The target is a bacterial ArsR family transcriptional regulator.

Target sequence: MVNDVWAALADPTRRRVVELLGSGPSRPSELADRIGTSRPALSRHLKVLRGTGIVTVDLDDTDARGLTYRLAPDGLTALRAWLDQVQAHWTDQLAEFKRHAERS

Starting antibody Fv, numbered sequentially along each chain: VH: EVQLVQSGAEVKKPGASVKVSCKASGYTFTDDAMHWVRQAPGQGLEWIGYIIPFFRKITYARKFQGRVTMTADTSTSTVYMELSSLRSEDTAVYYCAREDHIDNPHIDYWGQGTLVTVSS VL: DVQVTQSPSSLSASVGDRVTITCRSSQSVKDSDGNDGLSWYLHKPGKAPQLLIYEASNRASGVPDRFSGSGSGTDFTLTISSLQPEDFATYYCQQAVGSTFTFGQGTKVEIK

Folding the sequences together gives this model.
């Protein structure tokens, strides 16, 4: 649901994680370092992002502790659809207003 | 709160099999690893293996390879460990133990233990 | 296979003593991110084991700060700065290398 995505992204740290993952997949220790937080603190944020479907994680075949996080392919689709809908309504309202103003 | 509740004590004869269950509650069952660890009388802790349902990954300690099978039932949040061809040295308390494997890999919660006694 | 050895196998100490227990691995426990996959557990008869330290030096939630872990790579130490009556137990280190886990043989801490 889009509300879950909004709630997950209300936290500035989680927004920063999503922004960093927008540049490509990353390991948890790299993310923690770039954000300036501990690995356990980051883990709580990653759990929320993974639980809402915004990010996904892969496991290294040879190291069970080797995790790579990435943005999920459809993780932000609901948010994008909501924004597109709002923008379309605004565009229609401006076009209708312009047509009315031009008849005079 | 995380809870791991194991099935009750069992008495088996040599050559039989035992299947111990571990029902989890209070967390997202599929994301984490469930380990099995045993302690025989007068001995230390011995790791048997783990299962991670999310990754469909199962790993057994070399000593138990071929005699142990771990399965998970996600609809009941229950993990099973079956040990076959039992011997008297398999008499032990068997623990299931959760690892938050994805986010913070360490074993943090343990079941109450299940005594398995193998005697003729 | 990775071998893990604790030292000592047992010790006797008095309340208030500083206790150290060492754990040595036959190969590095570093993962691909450079983190040490080494934990310490406390185990009392009739109870489930209790996590004390994870990733070599991180104290688990609710664990008193008299417990500390140190070390890296292959050599690790658990320190109890001032032993309390509730601290006599058997202590285990546990390592993770690749996909396998191994417990040390244990160190029994007894009160004199």
């Amino acid at each position: 649901m889009v509300n879950d995505v909004w709630a997950a992204l209300a936290d500035p740290t989680r927004r920063r994680v999503v922004e960093l993952l927008g540049s490509g997949p990353s390991r948890p220790s790299e993310l923690a370092d770039r954000i300036g937080t501990s690995r356990p603190a980051l883990s709580r944020h990653l759990k929320v992002l993974r639980g809402t479907g915004i990010v996904t994680v892969d496991l290294d075949d040879t190291d069970a502790r080797g995790l790579t996080y990435r943005l999920a392919p459809d993780g932000l689709t609901a948010l994008r659809a909501w924004l597109d809908q709002v923008q379309a309504h605004w565009t229609d309202q401006l076009a209708e207003f312009k047509r009315h103003a031009e008849r005079s | 709160e995380v809870q791991l509740v194991q099935s009750g004590a069992e008495v088996k004869k040599p050559g039989a099999s035992v299947k111990v269950s571990c029902k989890a509650s209070g967390y997202t069952f599929t994301d984490d690893a469930m380990h099995w660890v045993r302690q025989a009388p007068g001995q230390g802790l011995e790791w048997i293996g783990y299962i991670i349902p999310f990754f469909r990954k199962i790993t057994y300690a070399r000593k138990f390879q071929g005699r142990v099978t771990m399965t998970a039932d996600t609809s009941t949040s229950t993990v099973y460990m079956e040990l076959s061809s039992l011997r008297s040295e398999d008499t032990a308390v068997y623990y299931c133990a959760r690892e938050d494997h994805i986010d913070n890999p360490h074993i943090d919660y343990w079941g109450q233990g299940t005594l398995v006694t193998v005697s003729s | 296979d990775v071998q893990v050895t604790q030292s000592p196998s047992s010790l006797s100490a008095s309340v208030g003593d500083r206790v150290t227990i060492t754990c040595r691995s036959s190969q590095s426990v570093k993962d691909s991110d450079g983190n040490d996959g080494l934990s310490w557990y406390l185990h009392k008869p009739g109870k489930a084991p209790q996590l004390l330290i994870y990733e070599a030096s991180n104290r688990a939630s609710g664990v008193p700060d008299r417990f500390s872990g140190s070390g890296s790579g292959t050599d690790f130490t658990l320190t109890i700065s001032s032993l309390q009556p509730e601290d006599f137990a058997t202590y285990y280190c546990q390592q993770a290398v690749g996909s396998t886990f191994t417990f040390g043989q244990g160190t029994k801490v007894e009160i004199k």

All structures and effects here come from comparing predicted complexes, and none is measured.

The first design makes the heavy-chain changes P53L+N104T, in CDR-H2 and CDR-H3, where neither original residue holds a lasting contact with the target. It outperforms the start in silico and becomes the running best. L53 also stays clear of the target, while T104 grazes target R39 and S43, and the backbone of heavy-chain D103 gains a hydrogen bond to that arginine. CDR-H3 may sit better, though neither change can be credited alone.

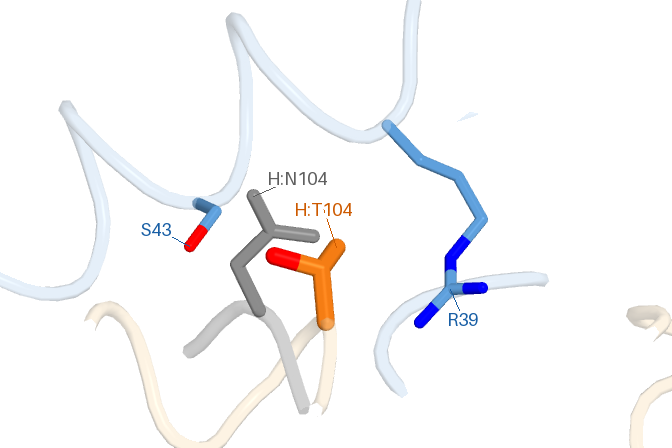
Heavy-chain N104T beside target R39 and S43, with the old side chain gray, the new one orange and target residues blue. Each close-up shows one of several predicted models, with close polar atoms joined by dashes; the text counts only contacts that most of the models share.

Heavy-chain D103W replaces a CDR-H3 aspartate that forms a salt bridge with target R50, rests against L67 and Y69, and hydrogen-bonds to Y69 and R39. The design scores level with the running best and is set aside. In a shifted pose, the tryptophan lies against target P28, R39 and L42 and hydrogen-bonds to S43, apparently trading one set of contacts for another of similar worth.

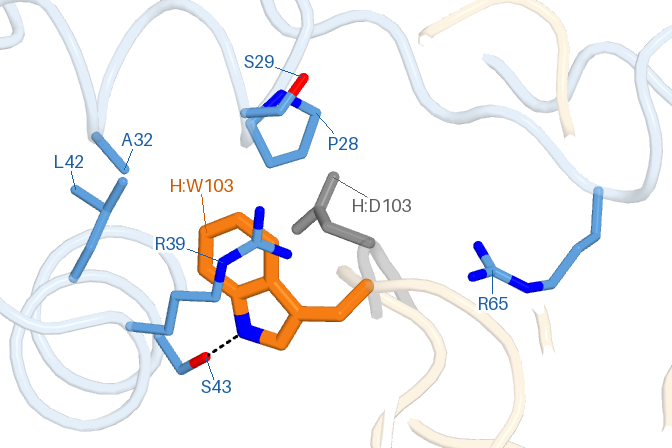
Heavy-chain D103W near target P28, R39, L42 and S43, with the old binder overlaid on the new pose.

Heavy-chain D103A trims the same aspartate, with its links to target R50 and Y69, to a methyl group. The predicted effect is strongly positive, and the change is kept. The pose shifts, placing alanine against target R39 and S43, and heavy-chain D100 and I102 also engage that serine. A small, uncharged residue probably lets the loop settle closer to this target helix.

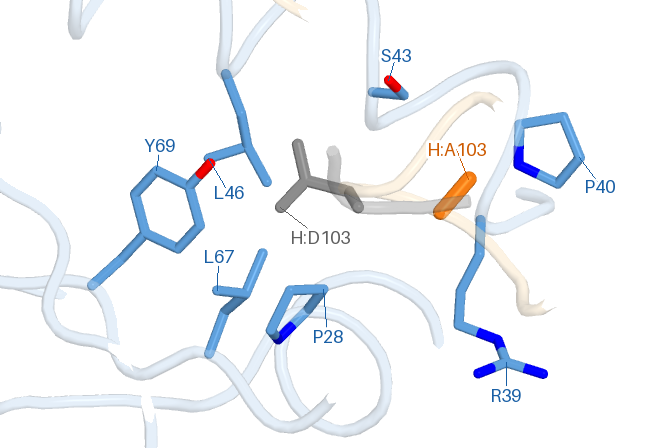
Heavy-chain D103A among target P28, R39, S43, L67 and Y69.

Heavy-chain Y50R+T104R alters a CDR-H2 tyrosine with no regular contact and the threonine now resting on target R39. This design scores below the running best. Heavy-chain R50 only brushes target A64, while R104 brings its positive charge close to target R39. Repulsion there is a plausible cause, although the two changes are not separated.

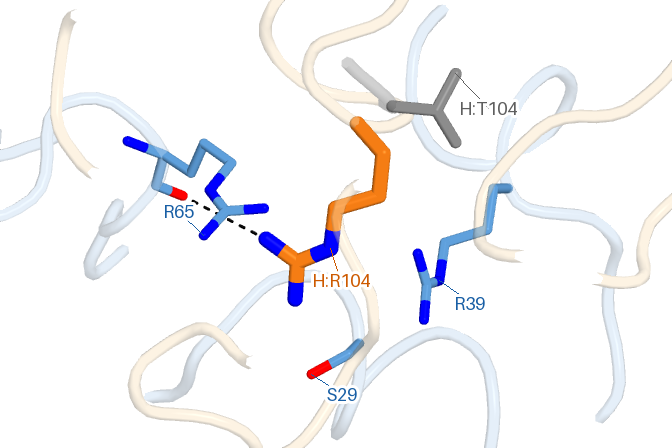
Heavy-chain T104R with target S29, R39 and R65.

Heavy-chain H106Y exchanges a CDR-H3 histidine that just reaches target R65. Predicted affinity is essentially unchanged, so histidine stays. The tyrosine skims target P40 instead, and neither ring seems to contribute much directly.

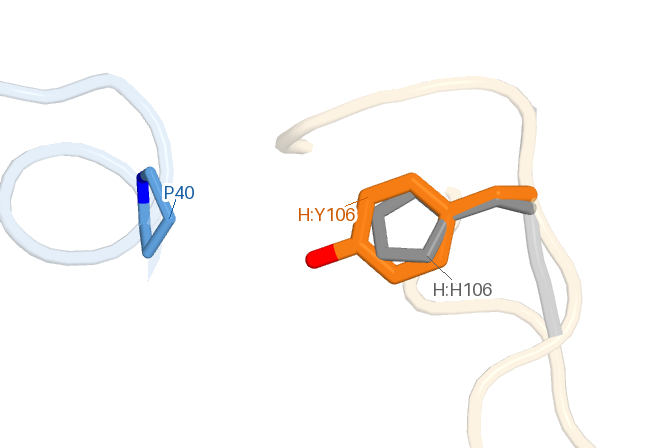
Heavy-chain H106Y beside target P40.

Heavy-chain D100W+A103L enlarges two CDR-H3 residues: the aspartate hydrogen-bonds to target S43 and pairs with K47, and the alanine sits against target R39 and S43. The pair is predicted to destabilize the complex and is dropped. Tryptophan covers target S43, R44 and K47, and leucine extends to P28 and L42, but heavy-chain I102 loses touch with target S43 and L46. The added bulk may displace the loop while sacrificing a salt bridge.

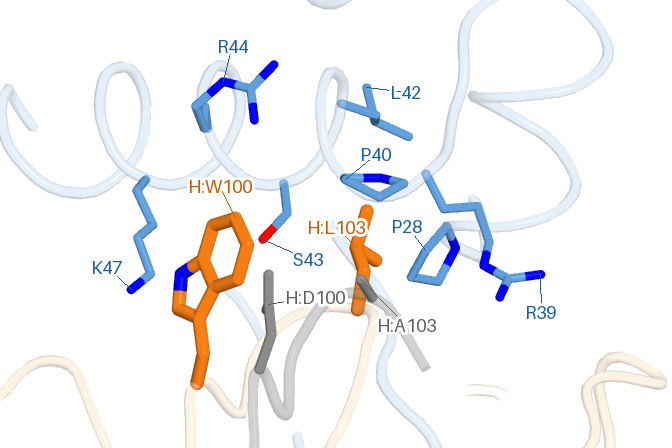
Heavy-chain D100W+A103L with target P28, R39, L42, S43, R44 and K47.

Heavy-chain A103L + light-chain Y54N combines that leucine with a change to a framework tyrosine lying at the edge of target P40. The design underperforms the running best in silico. Leucine still meets target R39 and S43, but the asparagine finds no partner, and heavy-chain T104 comes away from target R39. Both leucine designs fall short, which suggests crowding at heavy-chain 103 without isolating it.

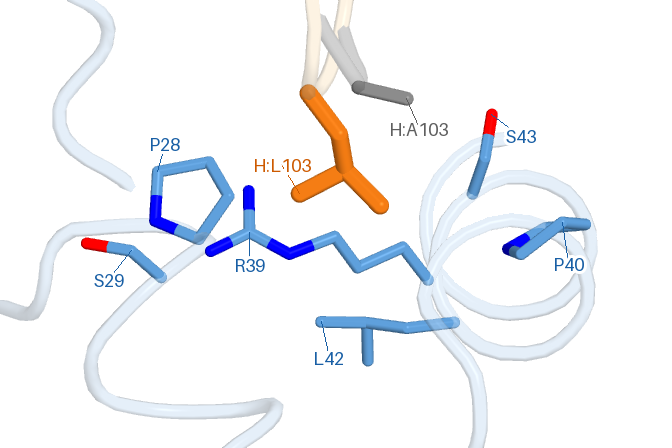
Heavy-chain A103L among target P28, R39, L42 and S43.

Heavy-chain D31Y, in CDR-H1, replaces an aspartate that touches target K47 and forms a salt bridge with R50. The change is expected to enhance affinity and joins the running best. Tyrosine lies against target R50 and V57, while heavy-chain H101 gains a backbone hydrogen bond to target R50 and contact with L59. A ring spanning the arginine and its nonpolar neighbor may be worth more than an exposed charge pair.

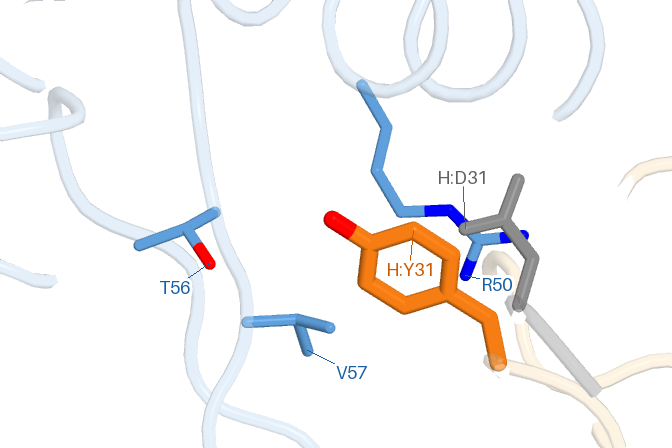
Heavy-chain D31Y near target R50, T56 and V57, with the old binder overlaid on the new pose.

Heavy-chain H106Y is tried on this updated background, where the histidine has no persistent target contact. It scores far below the running best. Tyrosine again only skims target P40, but the pose shifts, heavy-chain H101 loses its bond to target R50, and heavy-chain R98 approaches the similarly charged target K47. The ring's own contacts do not explain the drop; its effect seems to depend on the surrounding loops.

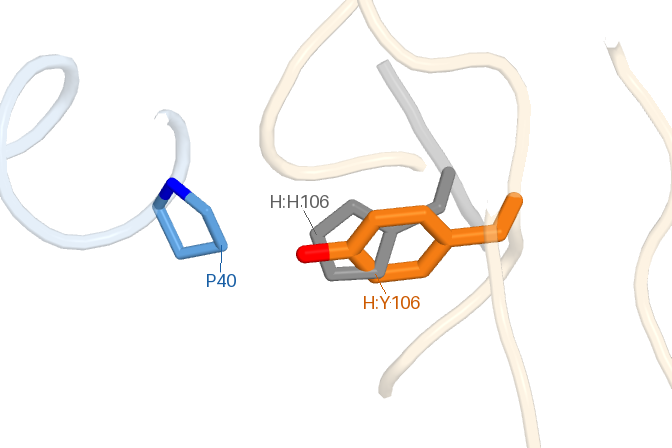
Heavy-chain H106Y beside target P40, with the old binder overlaid on the new pose.

Light-chain D33T changes a CDR-L1 aspartate that lies against target R27 and S29 and pairs with the arginine's charge. The predicted effect is negative. Threonine still touches target R27 but cannot form the salt bridge, and light-chain V29 loses a backbone hydrogen bond to target R65. An acidic side chain appears to suit this spot better.

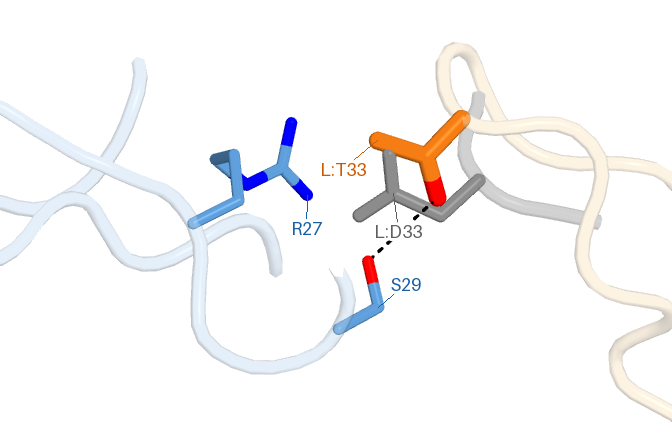
Light-chain D33T with target R27 and S29.

Heavy-chain A103D + light-chain D31S replaces the alanine nestled against target P28 and S43, along with a CDR-L1 aspartate that pairs with target R65 close to the acidic D63. This combination is expected to reduce affinity sharply. Serine holds no contact, and the pose shifts as heavy-chain D103 returns to target R50, L67 and Y69. The earlier D103A result points to the restored aspartate, though the lost light-chain salt bridge may add to the cost.

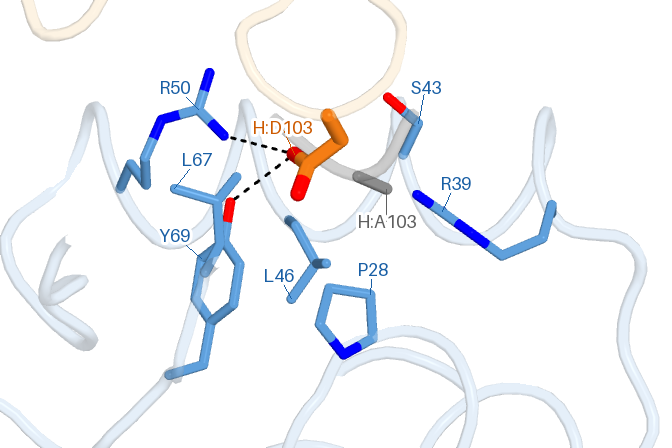
Heavy-chain A103D among target P28, S43, R50, L67 and Y69.

Heavy-chain T104V + light-chain N35Q changes the threonine lying on target R39 and P40 and a CDR-L1 asparagine that hydrogen-bonds to target S29, R39 and R65. The design scores above the running best and replaces it. Valine keeps the threonine's contacts, glutamine rests on target R39 without those hydrogen bonds, and heavy-chain F55 and H101 gain contact with target L67. Valine may better match the proline and the arginine's hydrocarbon stem, but either change could be responsible.

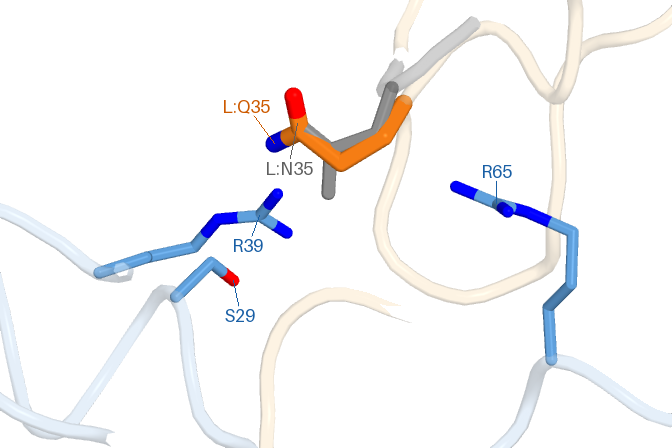
Light-chain N35Q with target S29, R39 and R65.

Heavy-chain H101F+V104N alters a CDR-H3 histidine that hydrogen-bonds to the backbone of target A64 and touches L67, plus the valine on target R39 and P40. It is predicted to destabilize the complex severely. The pose moves, with phenylalanine against target L59, R65 and L67 and asparagine disengaged. Phenylalanine cannot supply the histidine's hydrogen bond, and the lost valine packing probably matters too.

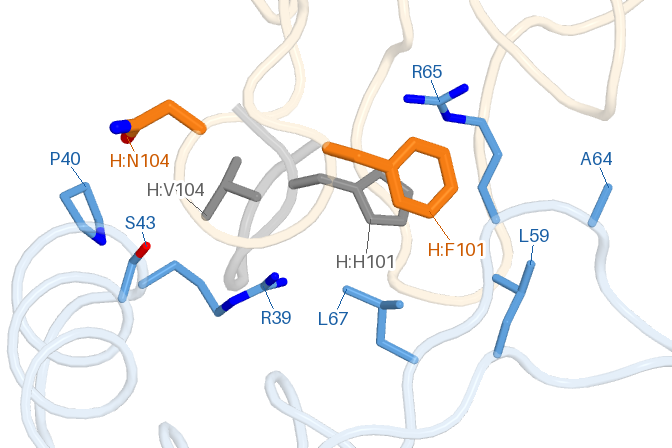
Heavy-chain H101F+V104N with target R39, P40, L59, A64, R65 and L67.

Heavy-chain A103W puts an indole where alanine meets target P28 and S43. In silico, it underperforms the running best by a wide margin. Tryptophan also reaches target R39, L42 and L67, but the pose shifts and heavy-chain H101 loses its hold on target A64 and L67. The site seems too tight to take a large ring without disturbing neighboring contacts.

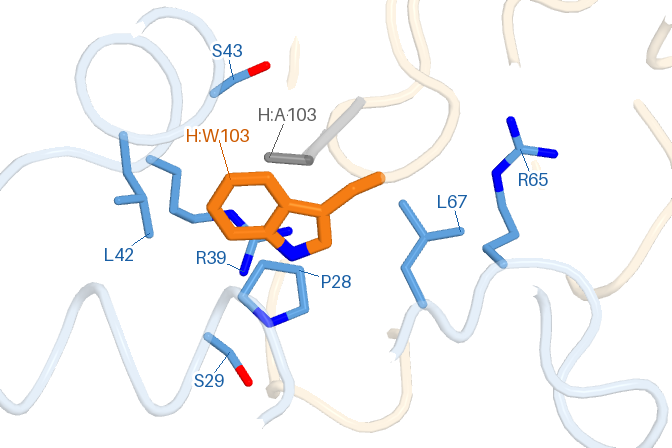
Heavy-chain A103W among target P28, R39, L42, S43 and L67.

Heavy-chain I102F + light-chain G37L changes a CDR-H3 isoleucine seated against target S43, L46 and K47, and a CDR-L1 glycine in glancing contact with target R65. The predicted effect is strongly negative, and neither change is kept. Phenylalanine retains the backbone hydrogen bond to target Y69 but lies against R50, V57 and L67, while leucine makes no lasting contact. Vacating the isoleucine's seat on the helix may be costly, as may adding bulk in place of glycine.

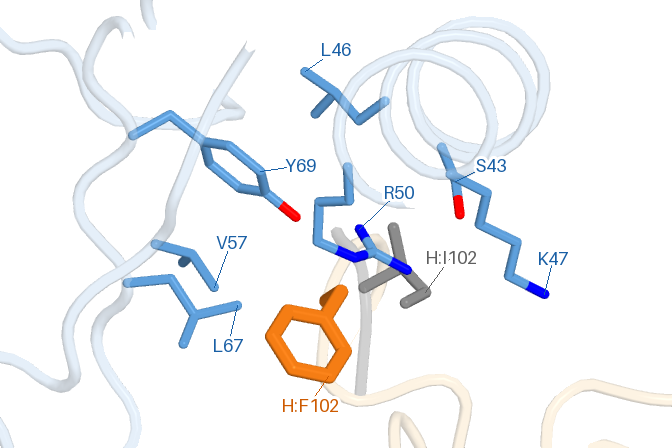
Heavy-chain I102F with target S43, L46, K47, R50, V57, L67 and Y69.

The best design overall carries heavy-chain D31Y+P53L+D103A+N104V and light-chain N35Q. It scores far above the start, and its interface is predicted with confidence.

Final sequence: VH: EVQLVQSGAEVKKPGASVKVSCKASGYTFTYDAMHWVRQAPGQGLEWIGYIILFFRKITYARKFQGRVTMTADTSTSTVYMELSSLRSEDTAVYYCAREDHIAVPHIDYWGQGTLVTVSS VL: DVQVTQSPSSLSASVGDRVTITCRSSQSVKDSDGQDGLSWYLHKPGKAPQLLIYEASNRASGVPDRFSGSGSGTDFTLTISSLQPEDFATYYCQQAVGSTFTFGQGTKVEIK

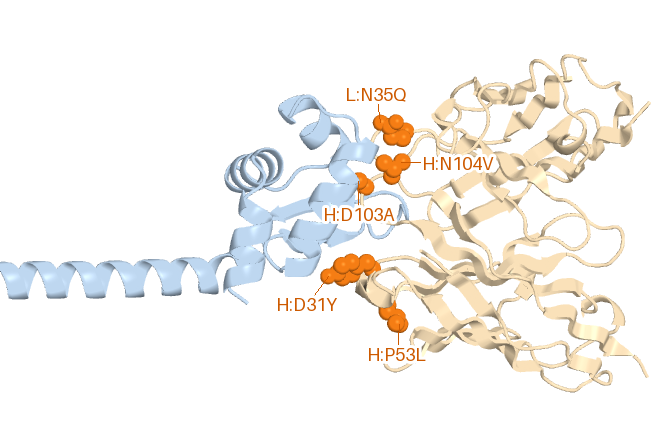
The final complex, with the target pale blue, the binder pale orange and side chains that differ from the start as orange spheres.

The predictions favor a compact, largely nonpolar CDR-H3 tip against the target helix running from R39 to K47. The clearest preference is for alanine at heavy-chain 103. Paired changes also support isoleucine at 102, valine at 104 and a hydrogen-bonding histidine at 101. Beside this loop, the aromatic heavy-chain Y31, F54 and F55 cover target R50, G51, the V57 to L59 strand and L67, although only Y31 is tested directly.

The light chain supplies polar partners, with D33 beside target R27 and S29, light-chain D31 paired with target R65, and light-chain E55 paired with target R39 and R65. On the same predicted evidence, keep those acids and heavy-chain D100 and H106. Avoid bulk or negative charge at heavy-chain 103, and be wary of arginine or asparagine at 104 and large nonpolar rings at 100 to 102, where new contacts tend to come at the expense of the loop's fit.